Antibody variants against a DUF493 domain-containing protein

Our target is a DUF493 domain-containing protein from Chloroflexota: MTEVDKSELRYPIVFPIKVIGLDEPDFEDFAVEIVRRHVPELLEENILSRLSSGEKYRSVSFQFIAESRAQVDELYAELTSHKRVLMIL

We start from this antibody Fv, with each chain numbered sequentially: VH: QVQLVQSGAEVKKPGASVKVSCKASGYVFLFQLMHWVRQAPGQGLEWMGRILAYKGETKYAPRLQDRVTMTRDTSTSTVYMELSSLRSEDTAVYYCARSRYFDDEPPQSIDYWGQGTTVTVSS VL: DVVMTQSPLSLPVTLGQPASISCKSSQSLVVRWGDNNLNWFQQRPGQSPRRLIYKASTRASGVPDRFSGSGSGTDFTLKISRVEAEDVGVYYCMQNLQLPFTFGQGTRLEIK

Co-folded model of the target and the binder:
């Protein structure tokens, strides 16, 4: 779950997000596909994938320009609707 | 593609200041750490410091921190490095160089370099 | 600061022959995930540096496969399997474990 109060942000803003799940072969592609539906201008250089602590989990970090609260809320809603997404930071 | 284009050569006298610019690609600019690295004639590479493009936060090499200032202008996708109280040993080629930035991640490798700016300090 | 030491500082080679450059760091460059924070750059005469290798052994995009990097911890090697004329230049290792980033002294590769 996010710890940022999205209602207090002034958009557009640089928005970091980290999506964490089990390290399965397609988890990175799964996360990227969801984020690209909400951020179609996402570039590959704005994505960093690595194993997280304990080597069981994959962390996929994104940096993008969030244009509105609605965009961020819709992205979080879709991400959290998937049980493969264990944590969003 | 990331492109880094630097300002032209400068000739300065001891005690003066120099300000070198580095213009970067648009959207990518906000997600960059922009480093400055210099190379004295016939010498190796010396890291001078870096600036985080979207926050403007800086970190400088301890040897230079009293004389170097880095700033940026997000509207023009440009970073600046200013070196004050110039000495003859500051004669060098000054490079901007970028690395990717991700929040709460360790430093990423330098992957692109500007063409360099020659600064000559002579009496 | 992490001290980076290269050897040799001057490396004359015959065209078509292999070349090997050593880089040693004053402390381990491995983080807890096994990545080595070691990079190799090539600087051709009159040009800015370009990245050849990062994470000790990963070739950057567009770098020919005759370049390879190896090593872990404190001891690293850049190899060129068959030296070509365009390989003339100075090669630097650099650590990106911590700031300040620090470079080796450089190895000048020349054709005999």
């Amino acid at each position: 779950m996010t710890e940022v109060d999205k209602s207090e942000l002034r958009y557009p803003i640089v928005f970091p997000i980290k999506v964490i799940g089990l390290d399965e072969p397609d988890f990175e592609d799964f996360a990227v596909e969801i984020v690209r539906r909400h951020v179609p201008e996402l570039l590959e250089e704005n994505i960093l994938s690595r194993l997280s602590s304990g080597e069981k989990y994959r962390s996929v970090s994104f940096q993008f320009i969030a244009e509105s609260r609605a965009q961020v809320d819709e992205l979080y809603a879709e991400l959290t609707s998937h049980k493969r997404v264990l944590m969003i930071l | 593609q990331v492109q880094l284009v630097q300002s032209g050569a400068e000739v300065k006298k001891p005690g003066a200041s120099v300000k070198v610019s580095c213009k970067a690609s648009g959207y990518v600019f906000l997600f960059q750490l922009m480093h400055w690295v210099r190379q004295a004639p016939g010498q190796g590479l010396e890291w001078m410091g870096r600036i985080l493009a979207y926050k403007g936060e800086t970190k400088y090499a301890p040897r230079l921190q009293d004389r170097v200032t880095m700033t940026r202008d997000t509207s023009t996708s440009t970073v600046y490095m200013e070196l004050s109280s110039l000495r003859s040993e500051d004669t060098a080629v000054y490079y901007c160089a970028r690395s990717r930035y991700f929040d709460d991640e360790p430093p990423q490798s330098i992957d692109y370099w500007g063409q360099g700016t020659t600064v000559t300090v002579s009496s | 600061d992490v001290v980076m030491t290269q050897s040799p500082l001057s490396l004359p080679v015959t065209l078509g022959q292999p070349a090997s450059i050593s880089c040693k760091s004053s402390q381990s460059l491995v983080v807890r995930w096994g990545d080595n924070n070691l990079n190799w750059f090539q600087q051709r005469p009159g040009q800015s540096p370009r990245r050849l290798i990062y994470k000790a052994s990963t070739r950057a995009s567009g770098v020919p496969d005759r370049f390879s990097g190896s090593g872990s911890g404190t001891d690293f090697t850049l190899k060129i399997s068959r030296v070509e004329a365009e390989d003339v230049g100075v090669y630097y290792c650099m650590q990106n474990l911590q700031l300040p980033f620090t470079f080796g002294q450089g190895t000048r590769l020349e054709i005999k």

Every structure and binding outcome here is a computer prediction, not a measurement.

Our first mutant is heavy E105Y, in CDR-H3. The starting glutamate forms salt bridges with target K18 and R50, and lies against L48 and R50, all on strands of the target. With this change, binding is expected to fall sharply relative to the start. The model cannot settle on a bound arrangement, plausibly because tyrosine offers the two positive side chains no counter-charge. The start remains our best design so far, the incumbent.

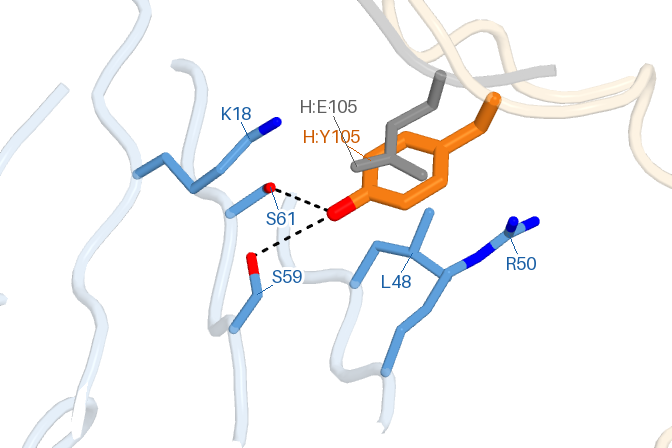
Heavy E105Y near target K18, L48 and R50, with the old side chain in gray, the new one in orange and target residues in blue. In every panel, a dashed line is a polar contact in that particular model; the text counts only contacts that most of the models share.

Heavy E105Q replaces the same salt-bridging glutamate with an amide of nearly identical shape. Predicted recognition of the target is much poorer. Again there is no dependable complex to inspect, but with size preserved, the missing charge is the likely cause.

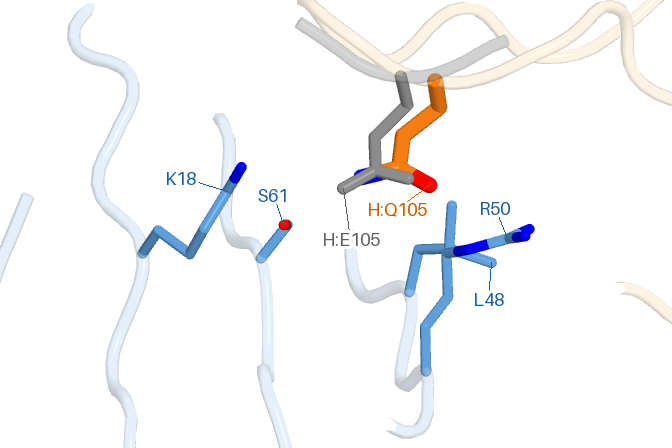
Heavy E105Q beside target K18, L48, R50 and S61.

Now take heavy R100Y/F102W, also in CDR-H3. Heavy R100 hydrogen-bonds to the backbone of target E45 and I47 and rests against E45, while heavy F102 covers target N46, I47, L48 and Q63. Once both changes are made, the antibody is predicted to grip far more loosely than the incumbent. Its placement is uncertain. Tyrosine may fail to replace arginine's hydrogen bonds, or tryptophan may be too bulky, and we cannot separate the two.

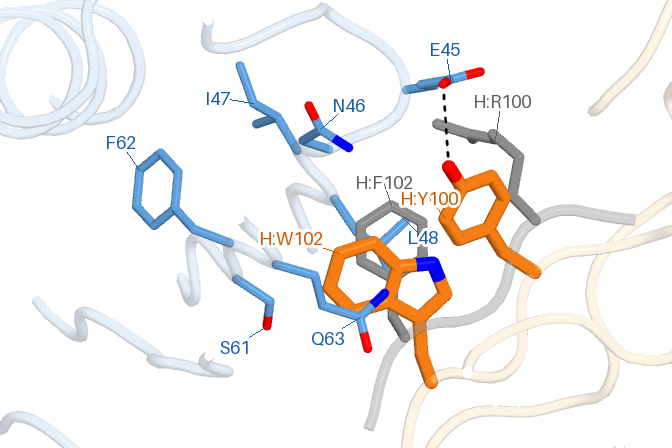
Heavy R100Y/F102W with target E45, N46, I47, L48 and Q63.

Heavy E105W puts a large indole in place of the glutamate that pairs with target K18 and R50. This yields a looser predicted binder, and the incumbent stays. Lost charge is again a reasonable explanation, though without a reliable structure we cannot say why tryptophan costs less than tyrosine or glutamine.

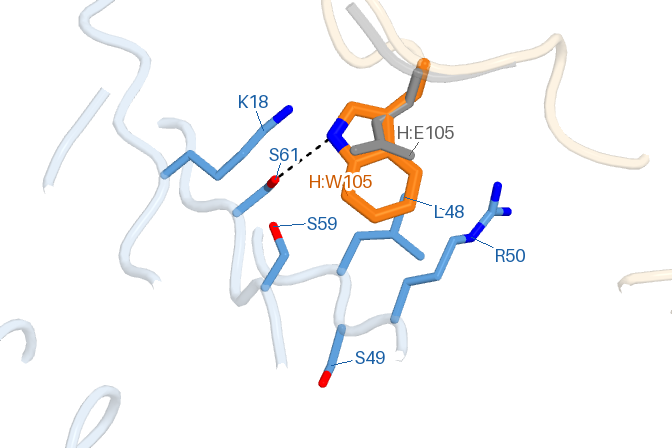
Heavy E105W among target K18, L48, S49 and R50.

Heavy V28T/R100Y alters a CDR-H1 valine that has no consistent contact, along with the arginine that holds the target backbone at E45 and I47. As modeled, the pair appears to impair binding severely. No clear binding geometry emerges. Both mutants containing heavy R100Y fare badly, which casts suspicion on losing the arginine, although neither tests that alone.

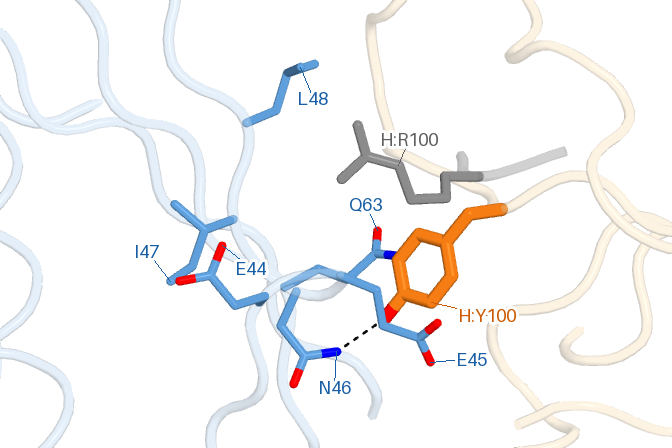
Heavy R100Y alongside target E44, E45, N46 and I47.

Heavy Y101F removes the hydroxyl from a CDR-H3 tyrosine that only grazes target Q63. Binding is expected to stay about level with the incumbent, so the tyrosine is kept. The phenylalanine makes a backbone hydrogen bond to target Q63. Such a bond needs no ring hydroxyl, which may be why the group seems dispensable.

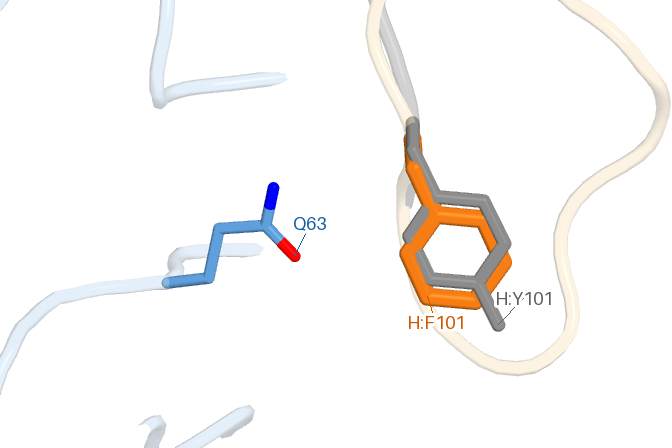
Heavy Y101F next to target Q63.

Consider heavy Q32F/D103E. The glutamine, in CDR-H1, has no lasting contact, and the aspartate, in CDR-H3, leans on target P16. Predicted recognition is better, and this mutant becomes the incumbent. Heavy F32 now lies against target E45, heavy E103 still meets P16, and heavy F102 trades its contact with target Q63 for one with S61. The new ring may help by covering the carbon stem of E45, but the longer acid could contribute too.

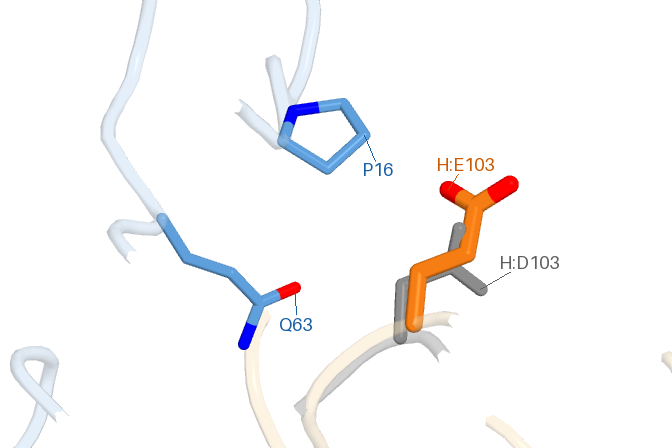
Heavy D103E with target P16 and Q63.

On this new background we revisit heavy E105Q, at the glutamate facing target K18 and R50. The modeled grip is far looser than the incumbent's. The antibody again finds no well-defined position, suggesting that the gains elsewhere cannot substitute for those salt bridges.

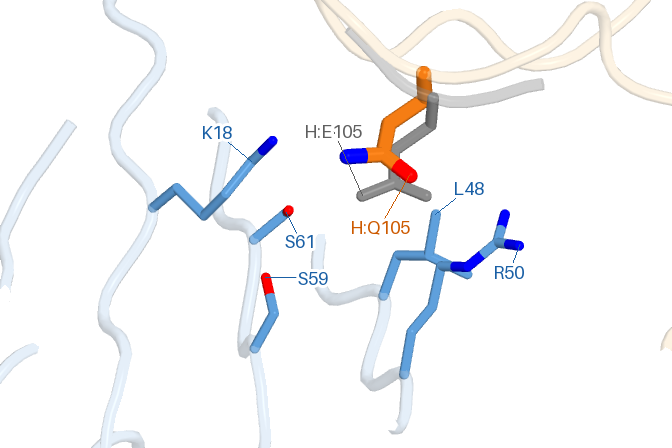
Heavy E105Q near target K18, L48, R50, S59 and S61.

Light W33H takes us to CDR-L1, where the tryptophan sits against target G54 and E55 in the incumbent. The change yields a binder predicted to be roughly equivalent, and it is not carried forward. Histidine touches target E55 and hydrogen-bonds to it, so a polar contact may offset the smaller ring.

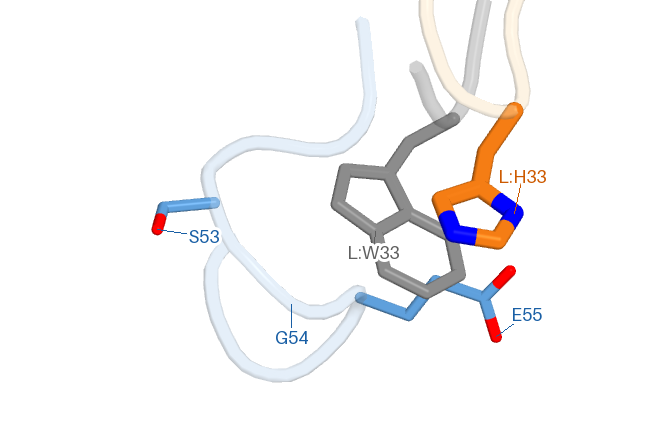
Light W33H beside target S53, G54 and E55.

Heavy L52Y changes a CDR-H2 leucine that makes no regular contact with the target. In the model it appears to enhance binding, giving us a new incumbent. The tyrosine hydrogen-bonds to target Q63, while a backbone hydrogen bond between heavy F31 and Q63 disappears. This single change earns the credit, probably because its longer, hydroxyl-tipped side chain reaches a polar partner that leucine cannot use.

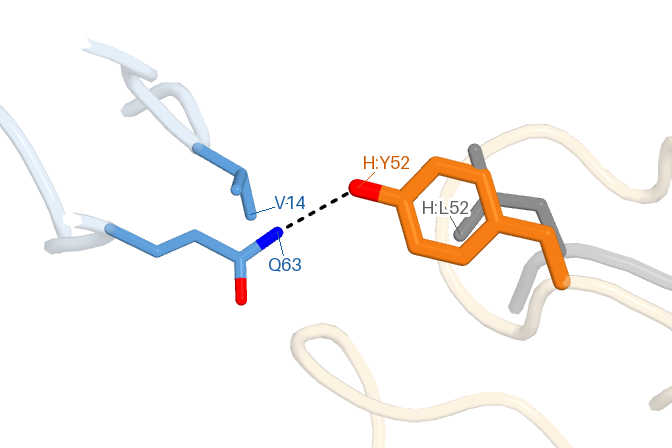
Heavy L52Y with target V14 and Q63.

Next is heavy F31Q/light W33F. Heavy F31, in CDR-H1, spreads across target V14, N46, Q63, F64 and I65, and light W33 currently lies along target S52, S53 and G54. Binding is expected to increase, and both changes go forward. Heavy Q31 hydrogen-bonds to target N46 and makes a backbone hydrogen bond with Q63, while light F33 meets target S52, S53 and E55. Nearby, heavy V28 gains target I65, heavy F102 regains Q63, and heavy L30 slips away from V14. New hydrogen bonds and resettled neighbors may outweigh the lost ring contacts, but neither change is isolated here.

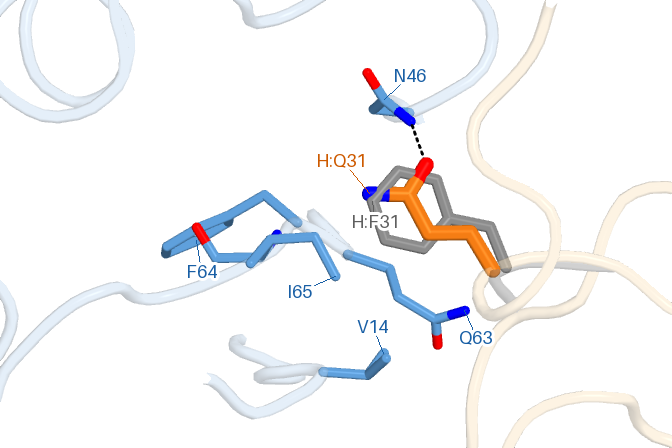
Heavy F31Q among target V14, N46, Q63, F64 and I65.

Heavy Y27S/R98Q replaces a CDR-H1 tyrosine that merely brushes target E45 and a CDR-H3 arginine that forms a salt bridge with it. Predicted recognition is much poorer, so the incumbent stands. Heavy Q98 has no stable partner on the target, and heavy S27 just skims I65. Heavy Q31 picks up target V14 and F64 but loses its backbone bond to Q63. The broken salt bridge is the likeliest cause, though removing the tyrosine could also unsettle CDR-H1.

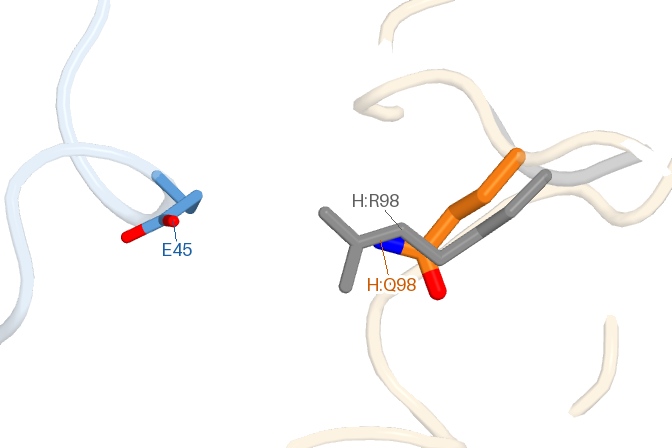
Heavy R98Q next to target E45.

In heavy L30M/F102L, the original leucine at 30 is scarcely in contact with target V14, while the phenylalanine spans target N46, I47, L48, S61 and Q63. With these changes, the antibody is predicted to hold the target far more loosely than the incumbent does. We get no trustworthy arrangement. Leucine probably cannot cover the strand surface as a flat ring does, but the methionine may share the blame.

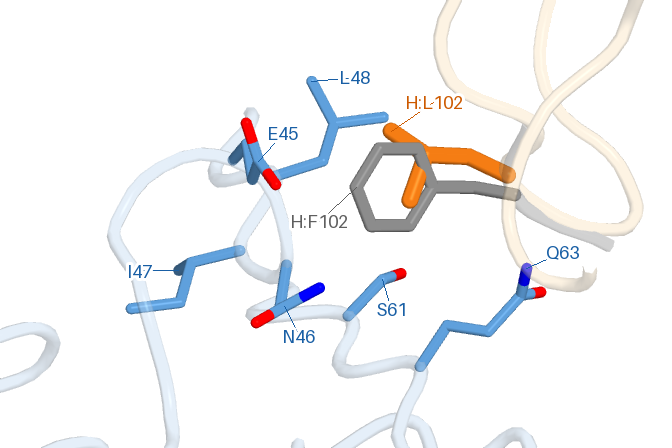
Heavy F102L, laid onto the earlier design's pose, with target N46, I47, L48, S61 and Q63.

Heavy Y101Q/light F33V exchanges two aromatic residues. The tyrosine now has a backbone hydrogen bond to target Q63, and the phenylalanine touches target S52, S53 and E55. Together they yield a much looser predicted binder, which is set aside. The new contacts cannot be assigned. Since ring-for-ring swaps are tolerated at both positions, one or both may need a ring, for contact or for loop shape.

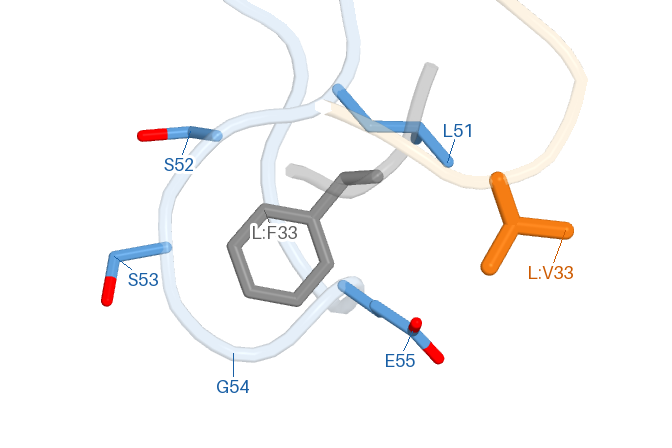
Light F33V, superimposed on the earlier design's pose, near target S52, S53, G54 and E55.

Heavy Q31T shortens the residue that hydrogen-bonds to target N46 and has a backbone bond with Q63. This appears to enhance modeled binding, and the mutant takes over as incumbent. Threonine keeps a hydrogen bond to N46 and nestles against target V14, while heavy L30 gains contact with target I65. Its hydroxyl and methyl groups seem to suit a patch that is part polar and part greasy.

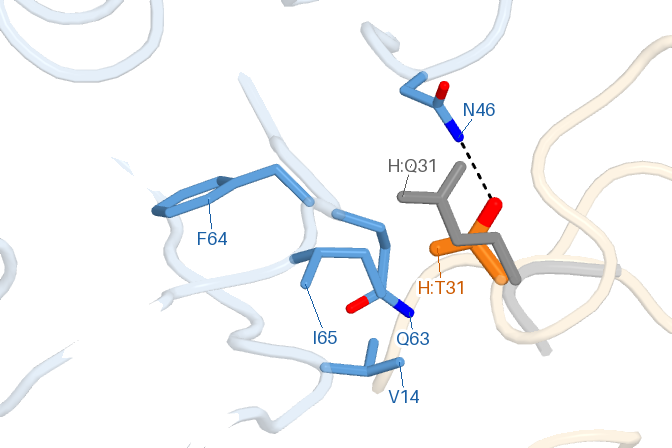
Heavy Q31T with target V14, N46, Q63 and I65.

Light F33W restores tryptophan where phenylalanine now rests against target G54 and E55. Binding is expected to remain about level, so phenylalanine stays. The tryptophan contacts target G54, and its extra bulk apparently adds little. That hints that heavy F31Q drove the earlier paired gain, although the background differs.

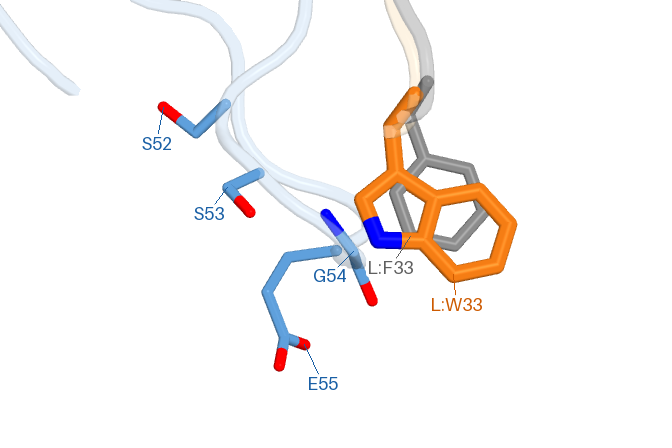
Light F33W alongside target S52, S53, G54 and E55.

Heavy Y101H/F102N changes the tyrosine with the backbone bond to target Q63 and the phenylalanine lying over N46, I47, L48, S61 and Q63. Computed recognition is far poorer than the incumbent's. The model offers no convincing complex. A small, polar asparagine is probably a poor replacement for that broad ring. Every mutant altering heavy F102 fares badly, though each carries a second change.

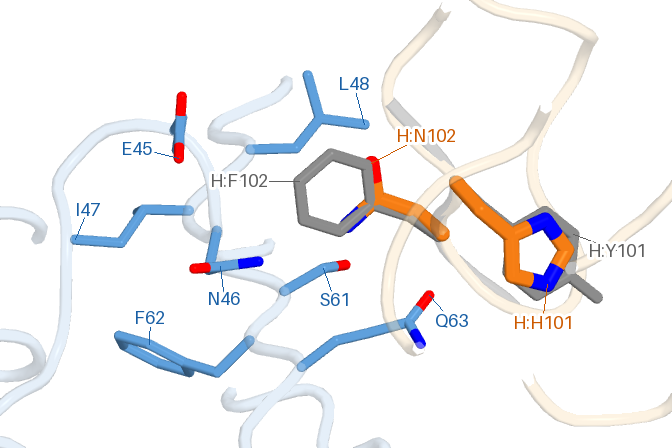
Heavy Y101H/F102N near target N46, I47, L48, S61 and Q63.

Now consider heavy T31L/Y54W. The threonine touches target V14 and hydrogen-bonds to N46, and the CDR-H2 tyrosine lies against target I13 and V14. Once both are replaced, the antibody is predicted to grip more tightly, and both changes are kept. Heavy L31 gives up the hydrogen bond but contacts target V14, N46, Q63 and F64, while heavy W54 retains I13 and V14. Heavy D111 also ends up near target E45, a potentially unfavorable meeting of negative charges. Fuller nonpolar coverage around V14 may explain the gain, but we cannot divide it between the changes.

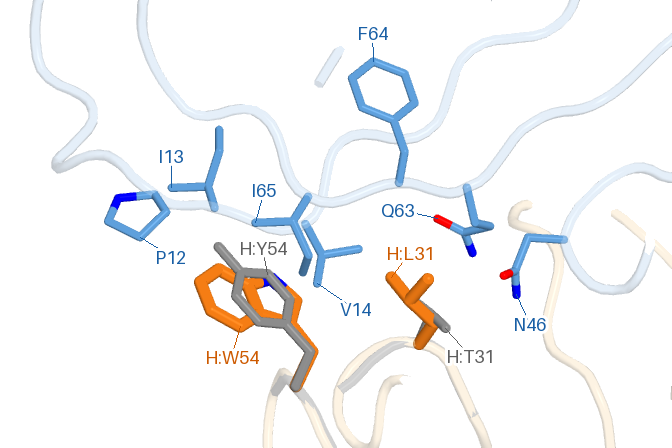
Heavy T31L/Y54W with target I13, V14, N46, Q63 and F64.

That mutant is the best of the series, with predicted binding far better than the start. It carries heavy F31L/Q32F/L52Y/Y54W/D103E and light W33F, and its interface is modeled with confidence.

Here is its sequence: VH: QVQLVQSGAEVKKPGASVKVSCKASGYVFLLFLMHWVRQAPGQGLEWMGRIYAWKGETKYAPRLQDRVTMTRDTSTSTVYMELSSLRSEDTAVYYCARSRYFEDEPPQSIDYWGQGTTVTVSS VL: DVVMTQSPLSLPVTLGQPASISCKSSQSLVVRFGDNNLNWFQQRPGQSPRRLIYKASTRASGVPDRFSGSGSGTDFTLKISRVEAEDVGVYYCMQNLQLPFTFGQGTRLEIK

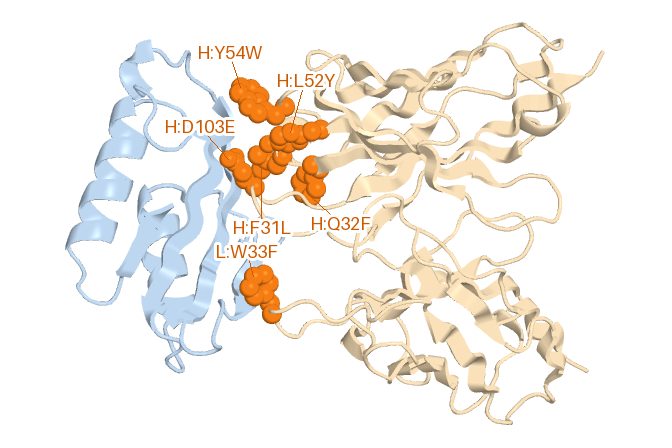
The whole final complex, with the target in pale blue, the antibody in pale orange and side chains that differ from the start as orange spheres.

So what does this target want? The predictions favor an interface carried by the heavy chain, with CDR-H3 matching the target's charges. The firmest lesson is glutamate at heavy 105, facing target K18 and R50. Paired changes also support arginine at heavy 98 for target E45, arginine at heavy 100 for the backbone of E45 and I47, and phenylalanine at heavy 102 across the surface around target L48 and Q63.

Around that core, the predictions favor nonpolar coverage of target I13, V14, F64 and I65, supplied by heavy V28, L30, L31 and W54. Heavy 31 also accepts polar residues that bond to target N46, so fit seems to matter more there than side-chain class. Heavy F32 and E103, against target E45 and P16, are favored as a pair. Tyrosine is preferred to leucine at heavy 52, although its bond to target Q63 is not evident in the final complex. Heavy 101 and light 33 accept more than one kind of ring.

The predictions argue against neutralizing heavy 105 and, less directly, against replacing either arginine, making heavy 102 larger or smaller, or removing the rings at heavy 101 and light 33 together.